# An antibody Fv against the BIG2 domain of YjdB

The surface this antibody covers is a patch of strands and adjoining loops on the BIG2 domain of YjdB, an uncharacterized protein from Bacillus subtilis. The strands carry aromatic and positively charged side chains, while the loops supply mostly small or polar residues.

Target sequence: VKNISISPTHVIKIQDYNLPLKVGETYSVKNNSATRYWTDNQKVAEVDQNGLVTAKSKGKATITLFKGTAVFGKVYVTV

Starting Fv: VH: QITLKESGPTLVKPTQTLTLTCTFSGFSLSTAGIGVSWIRQPPGKALEWLALIEYDDDKRNNPSLKSRLTVTKDTSKNQVVLTMTNMDPVDTATYYCARMNYRMSFDYWGQGTLVTVSS VL: DIQMTQSPSSLSTSVGDRVTITCRASQGIEPLLAWYQQKPGKAPKLLIYERSKLQSGVASRFSGSGSGTDFTFTISSLQPEDVATYFCQQPGPNTLTFGQGTKLEIK

The two are predicted to dock like this:
Amino acid sequence: VKNISISPTHVIKIQDYNLPLKVGETYSVKNNSATRYWTDNQKVAEVDQNGLVTAKSKGKATITLFKGTAVFGKVYVTV
Amino acid sequence: QITLKESGPTLVKPTQTLTLTCTFSGFSLSTAGIGVSWIRQPPGKALEWLALIEYDDDKRNNPSLKSRLTVTKDTSKNQVVLTMTNMDPVDTATYYCARMNYRMSFDYWGQGTLVTVSS
Amino acid sequence: DIQMTQSPSSLSTSVGDRVTITCRASQGIEPLLAWYQQKPGKAPKLLIYERSKLQSGVASRFSGSGSGTDFTFTISSLQPEDVATYFCQQPGPNTLTFGQGTKLEIK
Repeated sequence: VKNISISPTHVIKIQDYNLPLKVGETYSVKNNSATRYWTDNQKVAEVDQNGLVTAKSKGKATITLFKGTAVFGKVYVTV
Repeated sequence: QITLKESGPTLVKPTQTLTLTCTFSGFSLSTAGIGVSWIRQPPGKALEWLALIEYDDDKRNNPSLKSRLTVTKDTSKNQVVLTMTNMDPVDTATYYCARMNYRMSFDYWGQGTLVTVSS
Repeated sequence: DIQMTQSPSSLSTSVGDRVTITCRASQGIEPLLAWYQQKPGKAPKLLIYERSKLQSGVASRFSGSGSGTDFTFTISSLQPEDVATYFCQQPGPNTLTFGQGTKLEIK
């Protein structure tokens, strides 16, 4: 799989996946190649620097895994 | 207490190579999600990102400076070194090192060092 | 490369006023934008990270918002110590980019 860039650099990604959780449930999205983790909706799902996701309230959140500053994969959380 | 400090020459001549050292304390560059970056600011102008080196030795350089930049680290000495070749008067700037945290922002900065490139 | 354009480039206003500074990205970005304050002769200081989160030890009169290409930094009630230049910054995906800065003064 190739990502568009202005150099002949290939960004390796993982396959995105869906992650249903119940409120209060935790799940590790840790990946050995990922260096950072981010949530777009921390009211619904939090993620720590080690990739541990905690479901906080009903809704949807997307967890983004980074390799450096490049997007490496996404996890679509439904609580 | 987290600190960073830049050291190196303050005056270089055109075409010379600049070597700057960032010495830091209060954190380790072996910690996951942590990086050290070099950023410069010409007098009265905007900040320009130069380079980033990560805990896992992943490196990024500003592509507009091409192969002029080399960044390395010595985790045991808490140091990051920037080498910039073929200096020109337009490279006159204050050079900062800064810590990038796992939230992708620069939460701690050195005081900066002014490097003047002049004959 | 993603270009970050701040507006206004300078602003002069009164103590107690609400201040708004915007950054526009040349294309959509992840909302990981940060805002920095820089006083003359000093290094930048992080105020806001991840678009809207307040850095520890930063006064609550500072806030951030936005999405896509348009991001806003606000000082709810300007204080004398807020005289500085303010920069936005985006972290990727390949290069880190700062806005050109907004110089804030008190008239």

All structures and binding outcomes here are computer predictions, not measurements. Binder residues are prefixed H: for the heavy chain or L: for the light chain, and residues without a prefix belong to the target. Numbering runs sequentially along each chain rather than following an antibody scheme.

Each design is made from and compared with the parent, meaning the best design so far. The first parent is the starting Fv, which the model cannot place on the target with confidence.

## CDR-L1 and the heavy-chain loops

Q: Is predicted binding lost with L:Leu32→Phe?

A: No, it stays at the parent's poor level. The replacement puts a larger, aromatic side chain in CDR-L1, but neither version docks reliably, so there are no contacts to compare. The parent is kept.

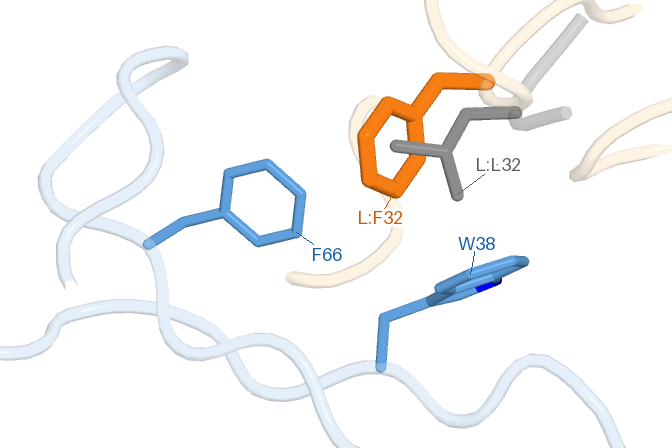
L:Leu32→Phe beside Trp38 and Phe66, with the old side chain in gray, the new one in orange and target residues in blue. These views use one predicted model apiece and draw its polar contacts as dashes; the text counts only contacts that most of the models share.

Q: Does the H:Asp56→Asn + H:Tyr102→Gln variant hold onto the target as well as the parent in the model?

A: Yes, though that means just as poorly. The pair removes a negative charge from CDR-H2 and an aromatic ring from CDR-H3 without producing a credible complex. Neither replacement is carried forward.

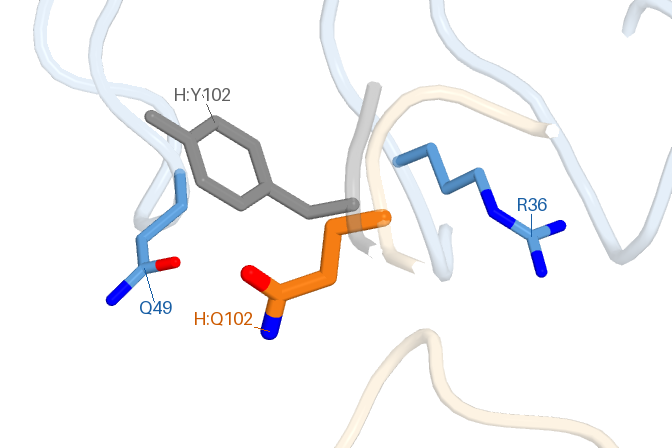
H:Tyr102→Gln with target residues Arg36 and Gln49.

Q: In the computational model, does H:Met100→Leu tighten or loosen the complex?

A: It tightens the complex, and this design becomes the parent. The Fv now takes a defined position, in which the CDR-H3 leucine only grazes Arg36. So little contact hardly explains the gain. Leucine is branched and less flexible than methionine, so it may help by steadying the loop.

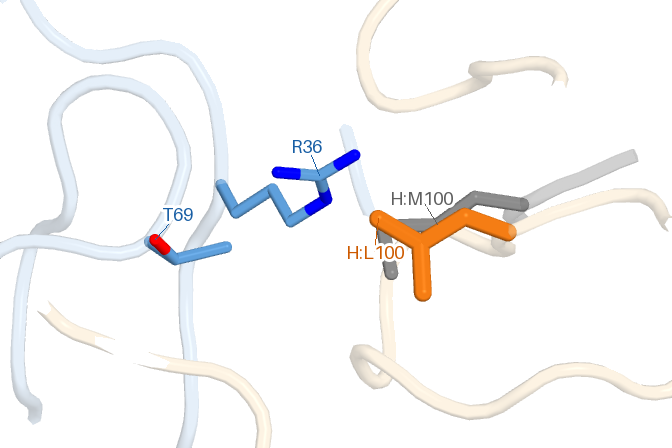
H:Met100→Leu with target residues Arg36 and Thr69.

Q: Is predicted binding better after H:Asn101→Glu, or not?

A: It is worse, and the asparagine stays. In the parent, this CDR-H3 residue hydrogen-bonds to Arg36 through its backbone, while the variant has no dependable placement. A glutamate might seem a natural partner for arginine, but a backbone bond depends on loop shape, which the longer, charged side chain may disturb.

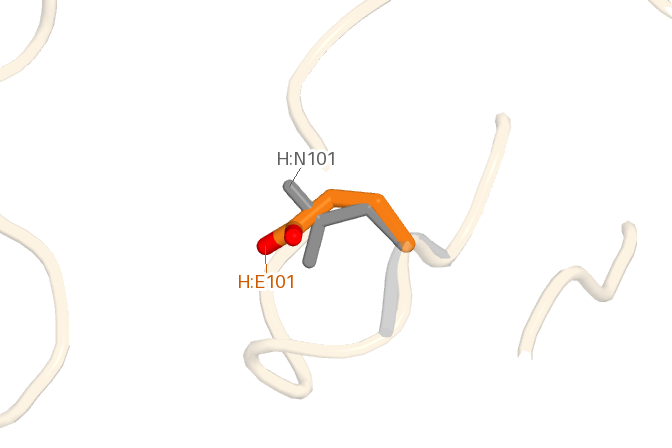
H:Asn101→Glu, with the parent laid onto the new pose and no target residue near enough to draw.

Q: Is computed binding lost with H:Tyr102→Glu + L:Leu32→Phe?

A: No, it is roughly preserved, although the Fv shifts. H:Tyr102 rests against Gln49, whereas the glutamate makes a backbone hydrogen bond to Arg36. L:Phe32 lies against Trp38 and Phe66, as the leucine does.

Elsewhere, Arg36 loses its salt bridge with H:Glu54 and its bonds to the backbones of H:Gly33 and H:Asn101, and H:Glu54 instead contacts and hydrogen-bonds to Thr69. Gains and losses appear to cancel, and the parent is kept.

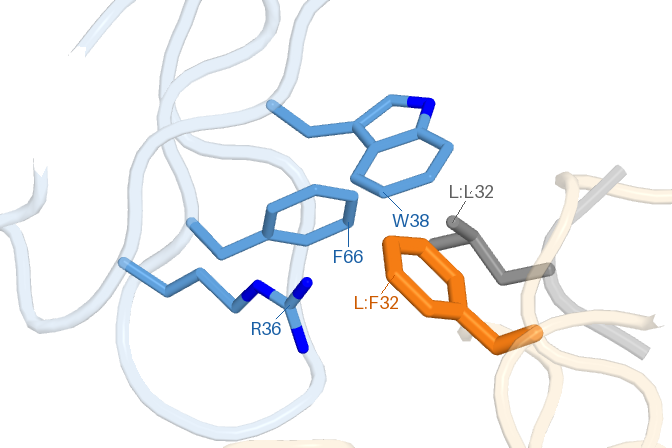
L:Leu32→Phe with target residues Arg36, Trp38 and Phe66.

Q: Is the H:Tyr55→Trp variant expected to hold onto the target as well as before?

A: No, it holds on less well in the model. The parent's CDR-H2 tyrosine sits against Thr35 on a target strand, and with tryptophan the docking becomes uncertain. Both are aromatic, so the larger ring system may fit poorly, or the hydroxyl may be missed. Tyrosine stays.

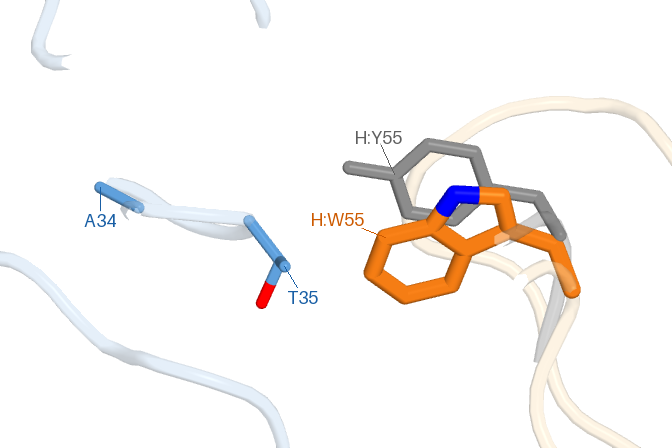
H:Tyr55→Trp with target residues Ala34 and Thr35.

Q: Does H:Asp56→Glu + H:Tyr102→Glu tighten or loosen the modelled complex?

A: It loosens the complex, and the pair is dropped. In the parent, H:Asp56 forms a salt bridge with Lys67 and H:Tyr102 meets Gln49, but the variant cannot be placed reliably. H:Glu102 is tolerated alongside L:Phe32, which casts some suspicion on the longer acid at H:56. Neither replacement is tested alone, however, so the cause remains open.

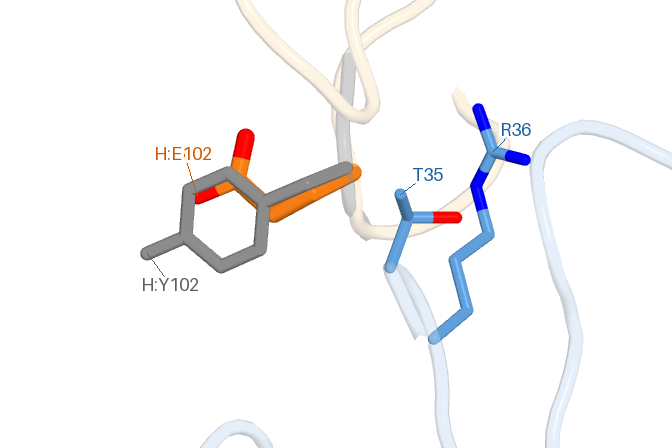
H:Tyr102→Glu with Thr35 and Arg36, the parent laid onto the new pose.

## The CDR3 loops and their light-chain neighbours

Q: Is computed binding better after L:Asn94→Leu, or not?

A: No, it is worse. The CDR-L3 asparagine lies against Pro8 in a target loop, and with leucine the model finds no convincing arrangement. A nonpolar side chain could in principle suit proline, so this contact does not explain the decline. Asparagine, which is retained, may support a turn that leucine adopts less easily.

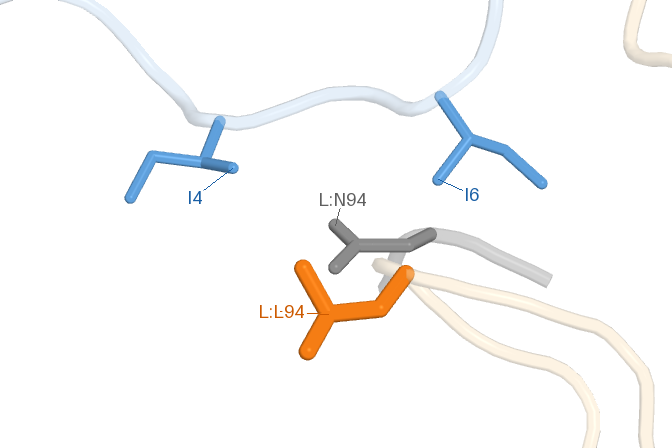
L:Asn94→Leu with Ile4 and Ile6, the parent laid onto the new pose.

Q: Is predicted binding lost with H:Met104→Tyr?

A: Yes, it declines, and the parent is kept. The CDR-H3 methionine nestles among Arg36, Phe66 and Thr69, whereas the tyrosine variant has no settled position. In this parent, the site may not accommodate a rigid ring, its polar hydroxyl, or both.

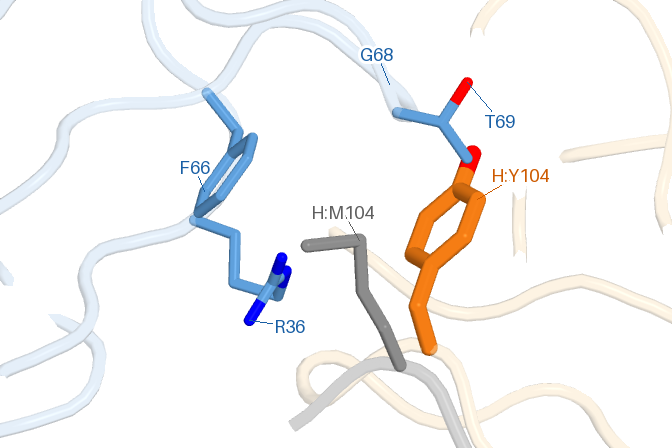
H:Met104→Tyr with target residues Arg36, Phe66, Gly68 and Thr69.

Q: In the model, does the L:Pro91→Ala variant still hold onto the target as well as before?

A: Yes, about as well, in a shifted pose. The CDR-L3 proline leans on Thr69, while the smaller alanine makes no consistent contact. H:Glu54 trades its Arg36 salt bridge for contact with Gly68 and hydrogen bonds to Thr69. H:Tyr55 also leaves Thr35, and H:Tyr102 leaves Gln49. The new contacts seem to offset the losses, and the parent is kept.

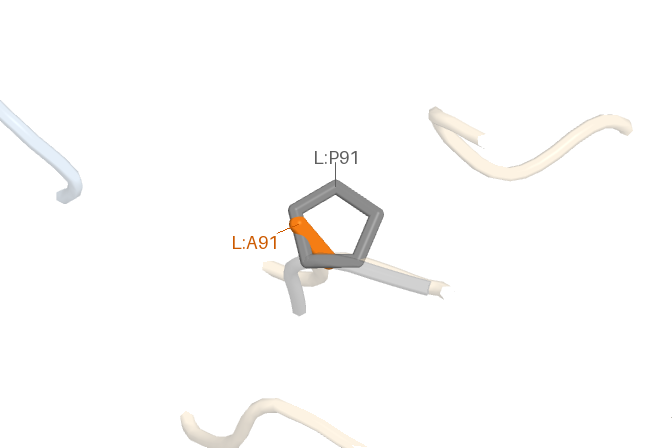
L:Pro91→Ala, with the parent laid onto the new pose and no target residue within drawing distance.

Q: In the computational model, does L:Lys53→Tyr tighten or loosen the complex?

A: Neither; it ranks about level with the parent. The CDR-L2 lysine hydrogen-bonds to Gln42, but the variant's placement is too doubtful to show whether tyrosine substitutes for it. The contacts therefore cannot explain the tie, and lysine stays.

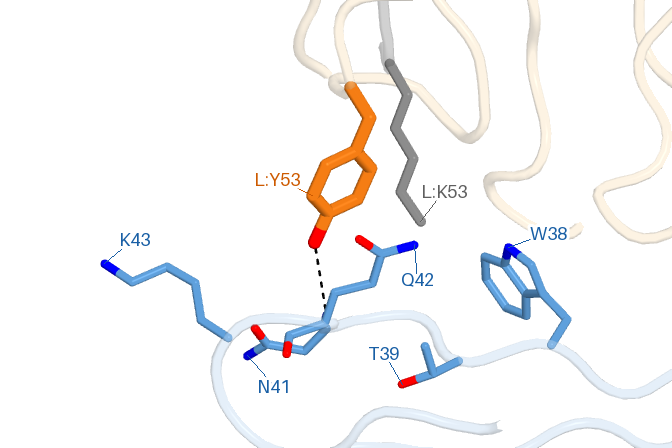
L:Lys53→Tyr with target residues including Trp38, Asn41 and Gln42.

Q: Is predicted binding better after H:Met104→Phe + L:Pro31→Asn, or not?

A: It is worse, so the parent stands. There, H:Met104 contacts Arg36, Phe66 and Thr69, and L:Pro31 in CDR-L1 lies against Trp38. With both replaced, the Fv no longer docks convincingly. The pair adds bulk to one loop and frees the backbone of another, and these effects cannot be separated here.

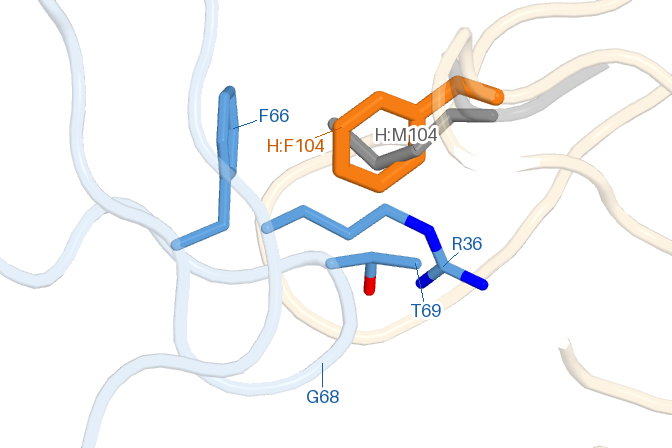
H:Met104→Phe with target residues Arg36, Phe66, Gly68 and Thr69.

Q: Is modelled binding lost with L:Pro93→Val?

A: No, it is about the same, though the pose becomes uncertain. The CDR-L3 proline touches Ala70 and hydrogen-bonds to Thr69 through its backbone. Valine is also compact and nonpolar and might fill a similar role, but no reliable contacts confirm this. Proline is retained.

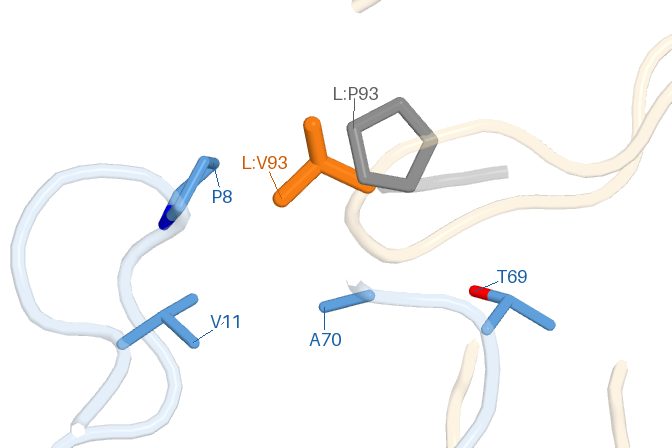
L:Pro93→Val with target residues Pro8, Val11, Thr69 and Ala70.

## Around the Gly68 loop and the aromatic patch

Q: Is the H:Arg60→Tyr + L:Pro31→Asn variant predicted to hold onto the target as well as before?

A: Yes, and far better, so it becomes the parent. In CDR-H2, the arginine's hydrogen bond to Thr69 gives way to a tyrosine lying against Gly68. Glycine has no side chain, which leaves its backbone accessible to a flat ring. L:Asn31 touches Trp38, as the proline does.

Elsewhere, H:Asp58 takes over the Lys67 salt bridge from H:Asp56, H:Leu100 settles against Arg36, and the backbone of L:Asn94 bonds to Thr69, while L:Pro93 leaves Ala70. The tyrosine is a plausible source of the gain, but neither replacement is isolated, so the credit belongs to the pair.

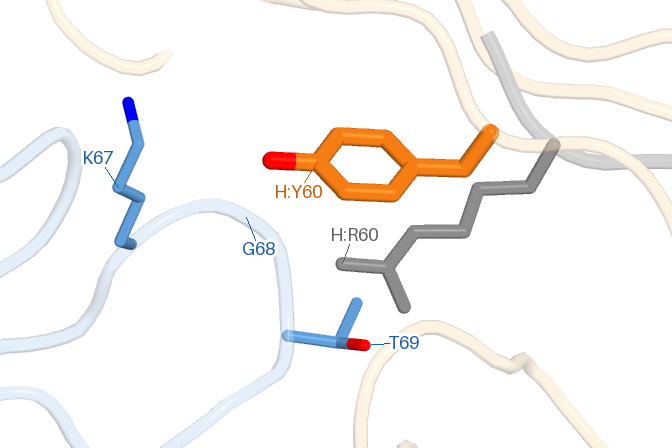
H:Arg60→Tyr with target residues Lys67, Gly68 and Thr69.

Q: Does L:Glu30→Ile tighten or loosen the modelled complex?

A: It tightens the complex slightly, and this design becomes the parent. The CDR-L1 glutamate touches Trp38, Phe66 and Val71, hydrogen-bonds to Thr64 and forms a salt bridge with Lys74. Isoleucine keeps only Trp38 and Phe66. A nonpolar side chain probably suits those rings better, and the lost polar bonds may do little more than repay the cost of stripping water from a charge.

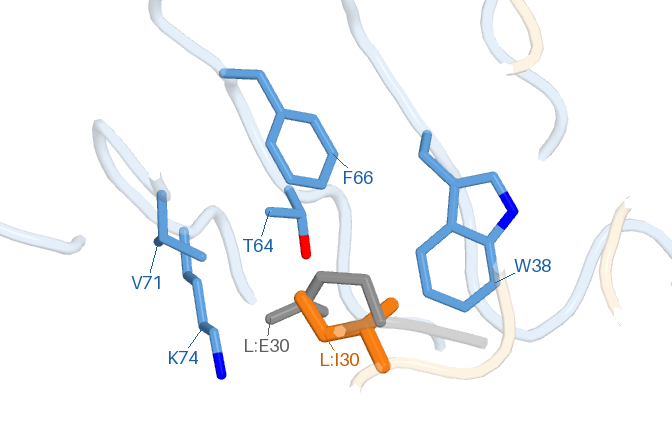
L:Glu30→Ile with target residues Trp38, Thr64, Phe66, Val71 and Lys74.

Q: Is predicted binding better after H:Asp56→Asn + H:Met104→Phe, or not?

A: Better, yes, and both replacements are carried forward. H:Asp56, no longer paired with Lys67, only brushes Thr35, and the asparagine brushes Asn32 and Thr35. H:Phe104 meets Arg36, Phe66 and Thr69, just as methionine does.

The ring may fill that space more fully, and the charge at H:56 may now be dispensable, but their shares are unknown. The same phenylalanine fares worse when introduced with L:Asn31 into an earlier parent, so its value seems to depend on the surrounding residues.

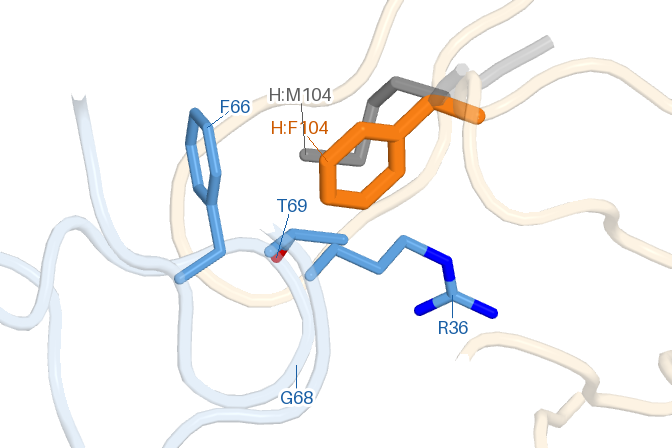
H:Met104→Phe among target residues Arg36, Phe66, Gly68 and Thr69.

## The whole interface

The best design overall carries H:Asp56→Asn + H:Arg60→Tyr + H:Met100→Leu + H:Met104→Phe + L:Glu30→Ile + L:Pro31→Asn. Its predicted binding is far better than that of the starting Fv, and its interface is modelled with confidence.

Final Fv: VH: QITLKESGPTLVKPTQTLTLTCTFSGFSLSTAGIGVSWIRQPPGKALEWLALIEYNDDKYNNPSLKSRLTVTKDTSKNQVVLTMTNMDPVDTATYYCARLNYRFSFDYWGQGTLVTVSS VL: DIQMTQSPSSLSTSVGDRVTITCRASQGIINLLAWYQQKPGKAPKLLIYERSKLQSGVASRFSGSGSGTDFTFTISSLQPEDVATYFCQQPGPNTLTFGQGTKLEIK

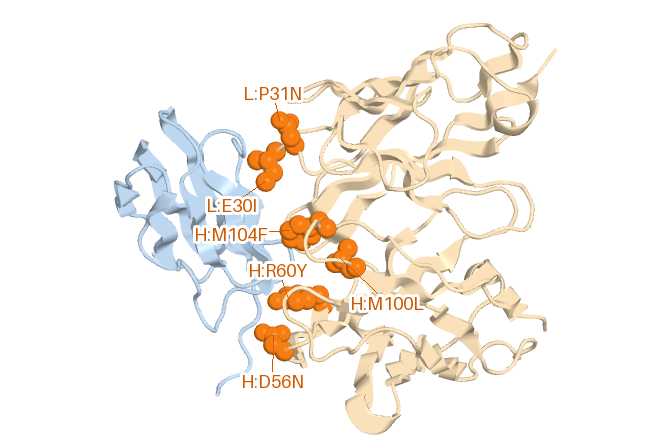
The whole final complex, with the target in pale blue, the binder in pale orange and side chains that differ from the start as orange spheres.

The predictions favor a binder that surrounds Arg36. H:Glu54 supplies an opposite charge, H:Gly33 and H:Asn101 offer backbone hydrogen bonds, and H:Leu100 and H:Phe104 add nonpolar contact. Around them, H:Tyr55 covers Thr35, while H:Tyr102 and the backbone of H:Ala32 meet Gln49.

Along Lys67, Gly68 and Thr69, the favored arrangement has an acid at H:58 for the lysine and a tyrosine at H:60 that both covers the glycine and hydrogen-bonds to its backbone. CDR-L3 holds Thr69 through the backbones of L:Gly92, L:Asn94 and L:Thr95, with nonpolar L:Pro91 and L:Leu96 alongside. Over Trp38 and Phe66, the model leans toward hydrophobic side chains at L:30 and L:32.

The predictions argue against glutamate at H:101, tryptophan at H:55, leucine at L:94, tyrosine at H:104, and glutamates at H:56 and H:102 together. Each of these warnings comes from a single parent, and context can matter: phenylalanine at H:104 is favored only in the design that also has H:Tyr60, H:Asn56 and L:Ile30.